Mutating an antibody Fv against Stakelama FlgN

The target, FlgN protein from Stakelama (possibly a single domain of it): MAAELLDLMQAMARITEQETELLYEHAPRAEIEEVVRDKIRLAAALDAQLARMERENPKWRAEIDPELRVELAEAAERMANSAKANGIALERKIAFAEDLILAIEQDTRRRRGSTSASYGAGGMMQRADLPSPIAINTQL

The starting antibody Fv, heavy chain (VH) and light chain (VL): VH: QVQLQESGPGLVEPSGTLSLTCAVSGGSISSVYWWTWVRQTPGTGLEWIGEINSSGSTNYNPSLKSRVTISVDKSKNQFSLKLSSVIAADTAAYYCARTRDPSRSGFYWGQGTLVTVSS VL: DIQMTQSPSSLSASVGDRVSITCRASQNISLYLNWYQQKPGKAPKLLINAFNLQPSGVPSRVSGSGSGTDFTLTISSLQSEDFATYYCQQAYNSPLTFGQGTKVEIK

Co-folded model of the target and the binder:
């Protein structure tokens, strides 16, 4: 029960690190989406494992072997660190996409013969949903 | 969608070198993946041969390590297998595959190619 | 090396039957077990990922369970496309090793 939880937490941290590596490498969208789908499934498995442990033994946290408790704490820290690094990588991708959209909008106006020099009206796009919602859900 | 395709000679003479290439399309050889060779015979079933990552780090099955070389060519988006000093027992279907972290995800397989070791 | 033993080696079943295939590891591999389906002349196809996870495109009637040394692949209502050979594979330690296979045949 708790050993399987440790493995799930370590897998969550690792898959989040892999997503971040793909983002920095500018991997094709399809590859990143594949990792994100797997990350979502793994997060659901982690949540299910925690729910099962609570149902079978509500005192499981108090009964963990001291050595395993240290490993669980380290895994939780790794998950938090990987989620933070992933969020930074995502923010950089979002900022790049926003700059590209602005450049396309400016180019479109010039090609259409727009008389407007107003940059503020066409410069903002609603940010799309984060491409990695699972990274937010992995903080314990 | 990533696709893997094996190619190479289907017939190899005993004591020769089996040489296969796996072409990767619809994706790239990136740092998060391990690129793998597996073979299959009715006698030995499925046998993992080894793997390589984008930096050229390898892991080989100890049973084959002395005869196996796996390499990657990122510019061609390909990786390869060489198995030296082949014998009849090396006759098998050879598959290339991709995995993320060999202990955390399952294989995405190529199509497979038969290699026969015969004079 | 971690040895993987499947049971049974073969079985016969009818469409609609519930089928279970077991896989036993020679040591604790936690949740690091994959299942594959292979049809004649085709490459294996990933059916269940480590942590008993079902990939996209795999029917809900196919599920994996177990941890440690004993694992089960279950097909809750066998369909005609499920007649194939099934392999387990440990993803815990190198060298990665496979079970010997279980052939599921039409009765």
């Amino acid at each position: 029960m708790a050993a399987e939880l440790l493995d799930l937490m370590q897998a969550m941290a690792r898959i989040t690190e892999q997503e971040t590596e793909l983002l920095y490498e500018h991997a094709p969208r399809a590859e990143i989406e594949e990792v994100v789908r797997d990350k979502i499934r793994l997060a659901a498995a982690l949540d299910a494992q925690l729910a099962r442990m609570e149902r079978e033994n509500p005192k499981w946290r108090a009964e963990i072997d001291p050595e395993l408790r240290v490993e669980l704490a380290e895994a939780a820290e790794r998950m938090a660190n990987s989620a933070k690094a992933n969020g930074i990588a995502l923010e950089r991708k979002i900022a790049f996409a926003e700059d590209l959209i602005l450049a396309i909008e400016q180019d479109t106006r010039r090609r259409r013969g727009s008389t407007s020099a107003s940059y503020g009206a066409g410069g903002m796009m609603q940010r799309a949903d984060l491409p990695s919602p699972i990274a937010i859900n992995t903080q314990l | 969608q990533v696709q893997l395709q094996e190619s190479g000679p289907g017939l190899v003479e005993p004591s020769g070198t089996l040489s296969l290439t796996c072409a990767v399309s619809g994706g790239s050889i990136s740092s998060v993946y391990w690129w793998t060779w597996v073979r299959q015979t009715p006698g030995t079933g499925l046998e993992w041969i080894g793997e390589i990552n984008s930096s050229g780090s390898t892991n080989y099955n100890p049973s084959l390590k002395s005869r196996v070389t796996i390499s990657v060519d990122k510019s061609k988006n390909q990786f390869s297998l060489k198995l030296s000093s082949v014998i009849a027992a090396d006759t098998a279907a050879y598959y290339c595959a991709r995995t993320r972290d060999p202990s955390r995800s399952g294989f995405y397989w190529g199509q497979g190619t038969l290699v026969t070791v015969s004079s | 090396d971690i040895q993987m033993t499947q049971s049974p080696s073969s079985l016969s079943a009818s469409v609609g039957d519930r089928v279970s295939i077991t896989c036993r590891a020679s040591q604790n591999i936690s949740l690091y077990l994959n299942w594959y389906q292979q049809k004649p002349g085709k490459a294996p196809k990933l059916l269940i990922n480590a942590f008993n996870l079902q990939p996209s495109g795999v029917p809900s009637r196919v599920s994996g369970s177990g941890s440690g040394t004993d694992f089960t692949l279950t097909i809750s209502s066998l369909q005609s496309e499920d007649f194939a050979t099934y392999y387990c594979q440990q993803a815990y330690n190198s060298p990665l090793t496979f079970g010997q296979g279980t052939k599921v045949e039409i009765k």

The site was a mostly helical stretch of the target from E4 to A45. It included acidic residues such as D7, E25, E31, E34 and D38, the arginines R14, R37 and R41, and nonpolar residues such as L8, A11, L22 and L42. Every structure and outcome described here was computed, and none was measured. Positions are numbered sequentially along each chain, without an antibody numbering scheme. Each round mutated the parent, meaning the best design up to then, and was compared with it.

Round 1 changed V to A at heavy-chain position 32, in CDR-H1. Predicted binding was sharply reduced. The valine had nestled against target Q18, E21 and L22, whereas the alanine variant could not be placed on the target with confidence. The two lost methyl groups had probably filled space that helped seat the loop.

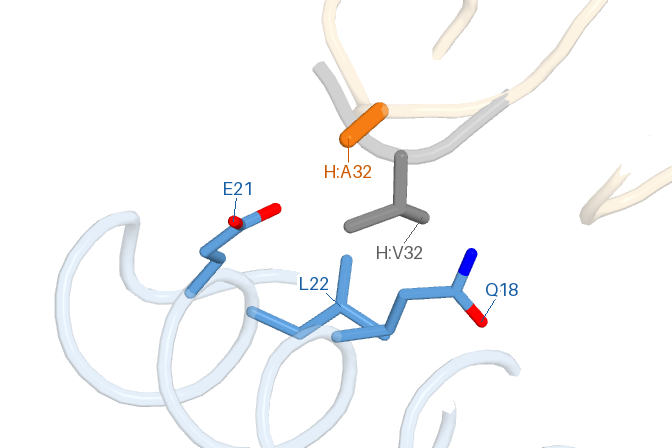
Heavy-chain V to A at position 32 beside target Q18, E21 and L22, with the old side chain gray, the new one orange and target residues blue. Throughout, dashed lines are the polar contacts of just the one model drawn; only those that persist from model to model count as bonds in the text.

Round 2 combined Y to E at heavy-chain position 33, R to K at heavy-chain position 100 and L to I at light-chain position 31. The variant was far inferior by the score. Heavy-chain R100, in CDR-H3, had hydrogen-bonded to target Q18, lain against Q18 and V35, and formed a salt bridge with D38. Lysine, with fewer hydrogen-bond donors, only paired with target E34. The glutamate found no stable partner where tyrosine had grazed target E31 and E34, and the isoleucine touched target L8 instead of E4. The Fv shifted, gaining some CDR-H3 bonds but loosening CDR-H1. No single mutation could be blamed.

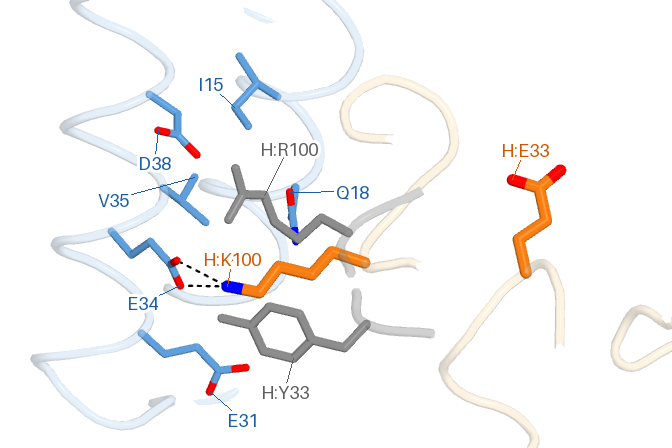
Heavy-chain R to K at position 100 and Y to E at position 33, with target I15, Q18, E31, E34, V35 and D38.

Round 3 changed Y to R at light-chain position 32, in CDR-L1, and predicted binding was improved. Tyrosine had rested on target D7 and hydrogen-bonded to it. Arginine formed a salt bridge there, and the complementary charge likely suited the aspartate better than a neutral hydroxyl. This variant became the parent.

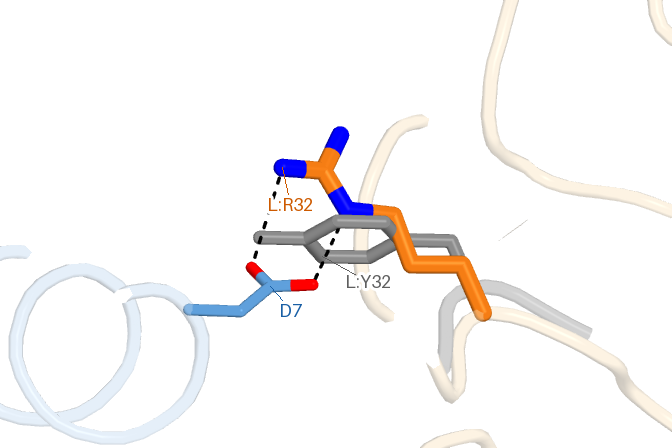
Light-chain Y to R at position 32, with target D7.

Round 4 paired R to Q at heavy-chain position 104 with R to L at light-chain position 32. Predicted binding was reduced. Both arginines had formed salt bridges with target D7, and both bridges vanished. The glutamine still touched target A11 but hydrogen-bonded to its backbone instead of to Q10, while the leucine made no lasting contact. Depriving D7 of its positive partners was a plausible cause, though the two mutations' shares could not be separated.

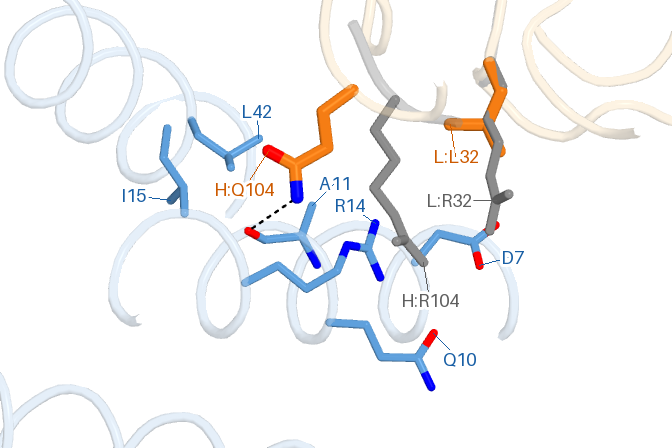
Heavy-chain R to Q at position 104 and light-chain R to L at position 32, with target D7, Q10, A11, R14, I15 and L42.

Round 5 changed L to Q at light-chain position 53, in CDR-L2. The result was inferior by the score. Leucine had lain across target R41 and L42, and glutamine kept only R41. A polar amide was presumably a poorer neighbour for the nonpolar L42.

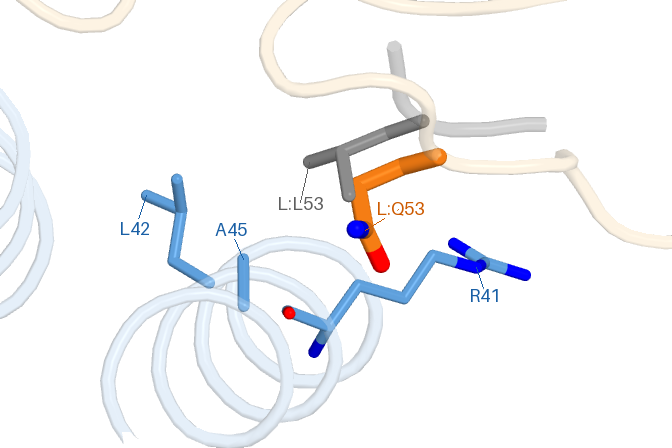
Light-chain L to Q at position 53, with target R41, L42 and A45.

Round 6 changed Y to R at heavy-chain position 33, which greatly reduced predicted binding. Tyrosine had leaned on target E31, and arginine formed a salt bridge with it, but the Fv moved. Although CDR-L2 picked up contacts with target R37 and D38, heavy-chain S31 lost its hydrogen bond to E25, V32 left Q18, and R98 lost its salt bridge with E34. Both charged replacements for this tyrosine had come with a shifted pose, suggesting that its ring helped position the heavy chain.

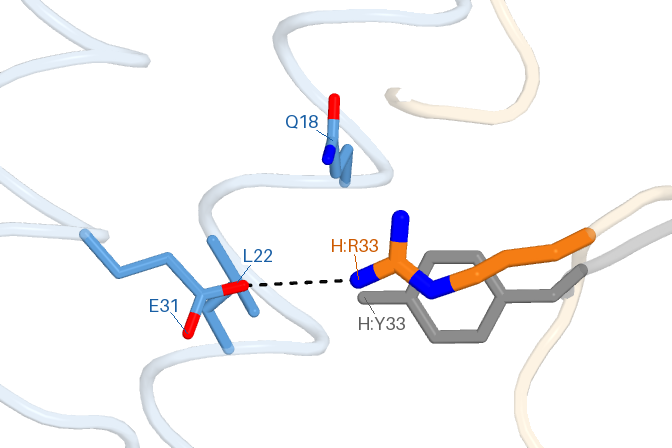
Heavy-chain Y to R at position 33, with target Q18, L22 and E31 and the old binder laid onto the new pose.

Round 7 brought together S to T at heavy-chain position 30, F to L at heavy-chain position 107 and Q to R at light-chain position 54. Predicted binding was reduced. Serine had brushed target L22, E25 and E31, and threonine brushed only E25. Position 107 had no consistent contact with either side chain. The arginine's backbone hydrogen-bonded to target R41, which glutamine had only skimmed in this parent. These contacts did not explain the decline.

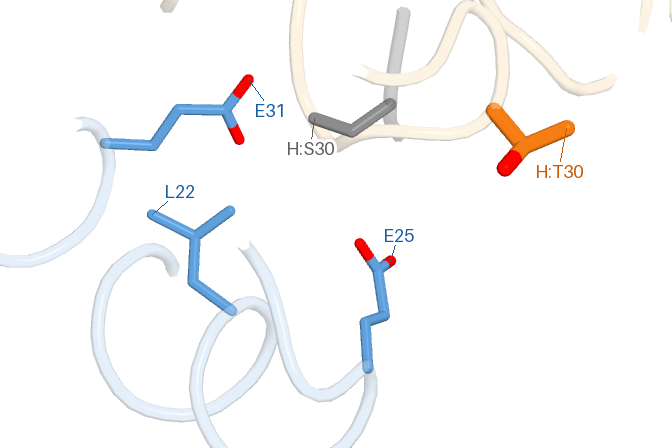
Heavy-chain S to T at position 30, with target L22, E25 and E31.

Round 8 changed F to I at light-chain position 51, in CDR-L2, and the variant was markedly inferior by the score. The phenyl ring had covered target D7, L8, A11 and L42, while isoleucine reached only the leucines. Since both side chains are hydrophobic, the ring's breadth and shape seemed to matter.

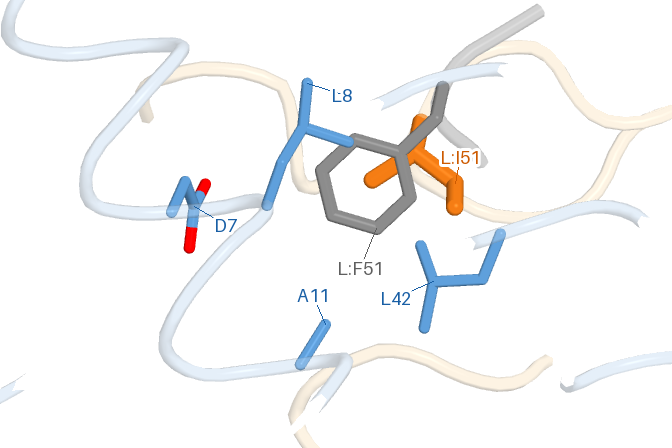
Light-chain F to I at position 51, with target D7, L8, A11 and L42.

Round 9 paired S to N at heavy-chain position 57 with S to F at heavy-chain position 103. Predicted binding was improved. Neither serine had held onto the target, nor did the asparagine, but the phenylalanine in CDR-H3 settled against target D38 and L42. Heavy-chain P102 also came to rest on target A11 and I15, and Y33 hydrogen-bonded to E31, although R100 stopped packing against Q18. Added nonpolar burial was the likeliest explanation, but neither mutation was tested alone. Both passed into the new parent.

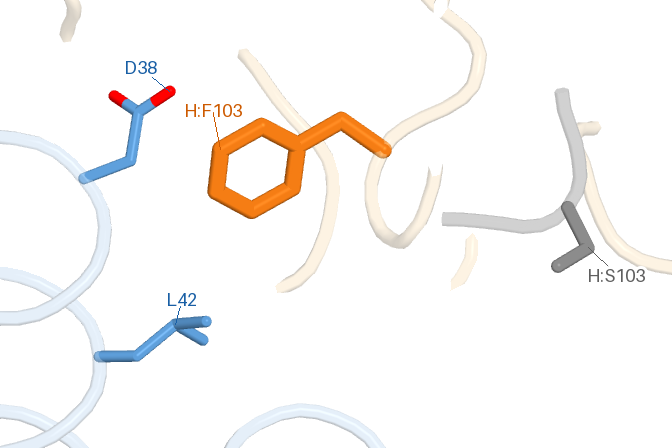
Heavy-chain S to F at position 103, with target D38 and L42 and the old binder laid onto the new pose.

Round 10 combined V to N at heavy-chain position 32 with F to K at light-chain position 51. Predicted binding was heavily reduced. No reliable pose emerged to replace the valine's fit around target L22 or the ring's cover of target L8, A11 and L42. Putting polar or charged groups at these nonpolar contacts could have been costly at either position.

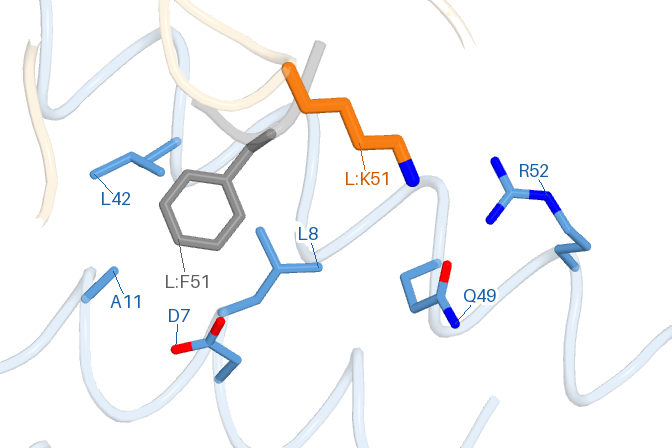
Light-chain F to K at position 51, with target D7, L8, A11, L42, Q49 and R52 and the variant laid onto the earlier design's pose.

Round 11 changed S to I at heavy-chain position 31 and F to W at heavy-chain position 103. By the score, the pair was inferior to the parent. Isoleucine touched target E25 but had no hydroxyl to retain the serine's hydrogen bond. Tryptophan, perhaps too bulky for the space by target D38 and L42, made no stable contact. Light-chain S67 also lost its hydrogen bond to target E4.

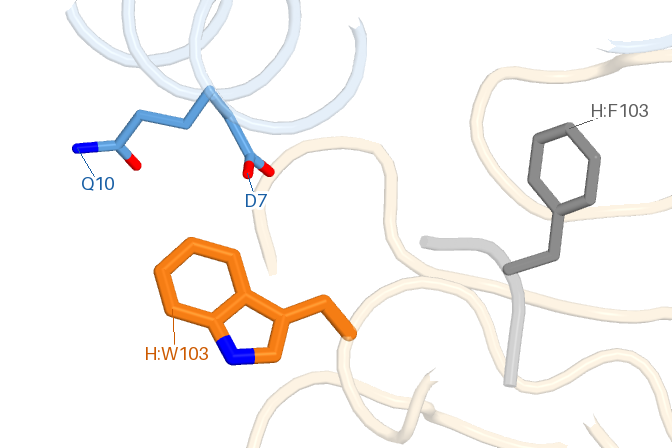
Heavy-chain F to W at position 103, with target D7 and Q10 and the old binder laid onto the new pose.

Round 12 combined T to V at heavy-chain position 99, F to L at heavy-chain position 107 and S to D at light-chain position 56. Together they improved predicted binding. Light-chain S56 had hydrogen-bonded to target R41, and aspartate formed salt bridges with both R37 and R41, a natural match for this basic patch. The leucine packed against target E34, unlike in round 7, while position 99 remained without a steady contact. The salt bridges offered the clearest explanation, though no variant isolated them. All three mutations were carried forward.

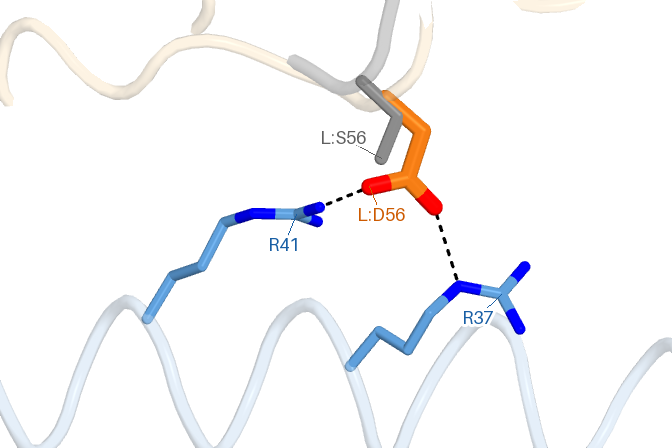
Light-chain S to D at position 56, with target R37 and R41.

Round 13 changed G to Q at heavy-chain position 27, leaving predicted binding essentially unchanged. Glutamine lay against target E31, which glycine had scarcely reached. Light-chain R32 added packing with target D7, but heavy-chain L107 lost E34, so gains and losses may have cancelled. The parent was retained.

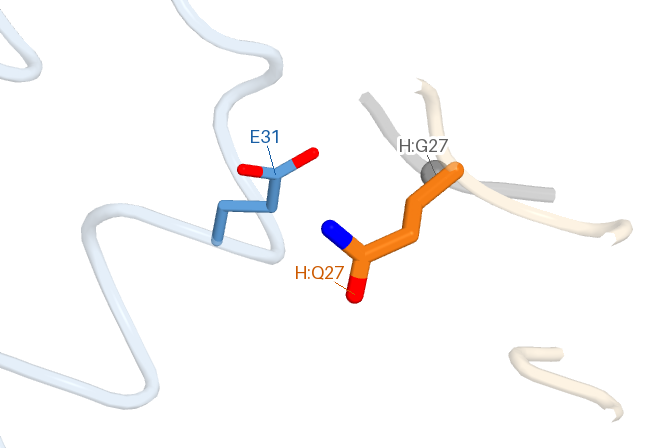
Heavy-chain G to Q at position 27, with target E31.

Round 14 joined S to R at heavy-chain position 31, F to S at heavy-chain position 103 and R to Y at light-chain position 32. Predicted binding was reduced. The new arginine spread over target L22, E25 and A27 and paired with E31, but gave up the serine's hydrogen bonds to E25. The two reversions removed the packing on target D38 and L42 and the light-chain salt bridge with D7. These losses apparently outweighed the gains, including a backbone hydrogen bond from heavy-chain V32 to target Q18.

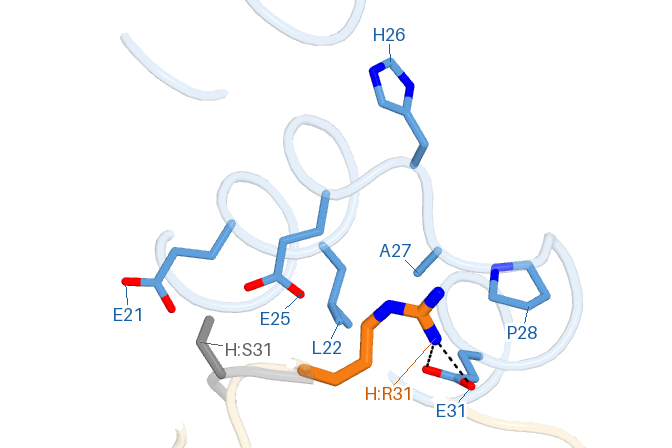
Heavy-chain S to R at position 31, with target E21, L22, E25, H26, A27, P28 and E31.

The best design overall came from round 12. It carried heavy-chain N57, V99, F103 and L107 and light-chain R32 and D56. It was far superior to the start by the score, with a confidently predicted interface.

Its sequence: VH: QVQLQESGPGLVEPSGTLSLTCAVSGGSISSVYWWTWVRQTPGTGLEWIGEINSSGNTNYNPSLKSRVTISVDKSKNQFSLKLSSVIAADTAAYYCARVRDPFRSGLYWGQGTLVTVSS VL: DIQMTQSPSSLSASVGDRVSITCRASQNISLRLNWYQQKPGKAPKLLINAFNLQPDGVPSRVSGSGSGTDFTLTISSLQSEDFATYYCQQAYNSPLTFGQGTKVEIK

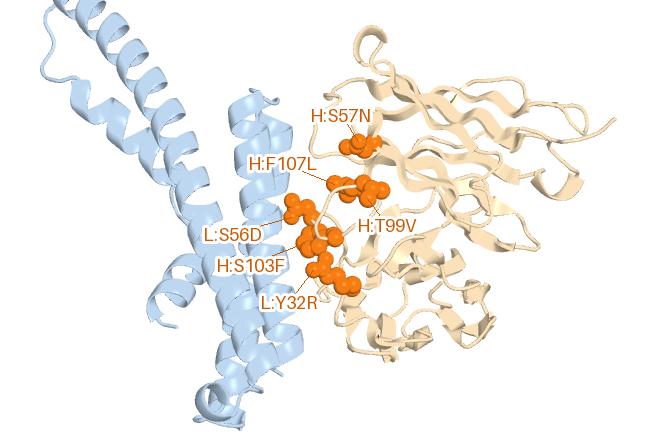
The whole final complex, with the target pale blue, the binder pale orange and side chains that differ from the start as orange spheres.

The predictions favored closely fitted nonpolar side chains: valine at heavy-chain 32 against target Q18, E21 and L22, phenylalanine at light-chain 51 over L8, A11 and L42, and leucine at light-chain 53 beside L42. They also favored arginine at light-chain 32 for target D7 and keeping tyrosine at heavy-chain 33 by E31. With less certainty, since these changed only in combination, they favored phenylalanine at heavy-chain 103 for target D38 and L42, aspartate at light-chain 56 for R37 and R41, serine at heavy-chain 31 for E25, and arginine at heavy-chain 100 for Q18, E34 and D38. They argued against shrinking the nonpolar anchors or making them polar, stripping positive charge from around target D7, and adding a salt bridge at the price of displacing the rest of the interface.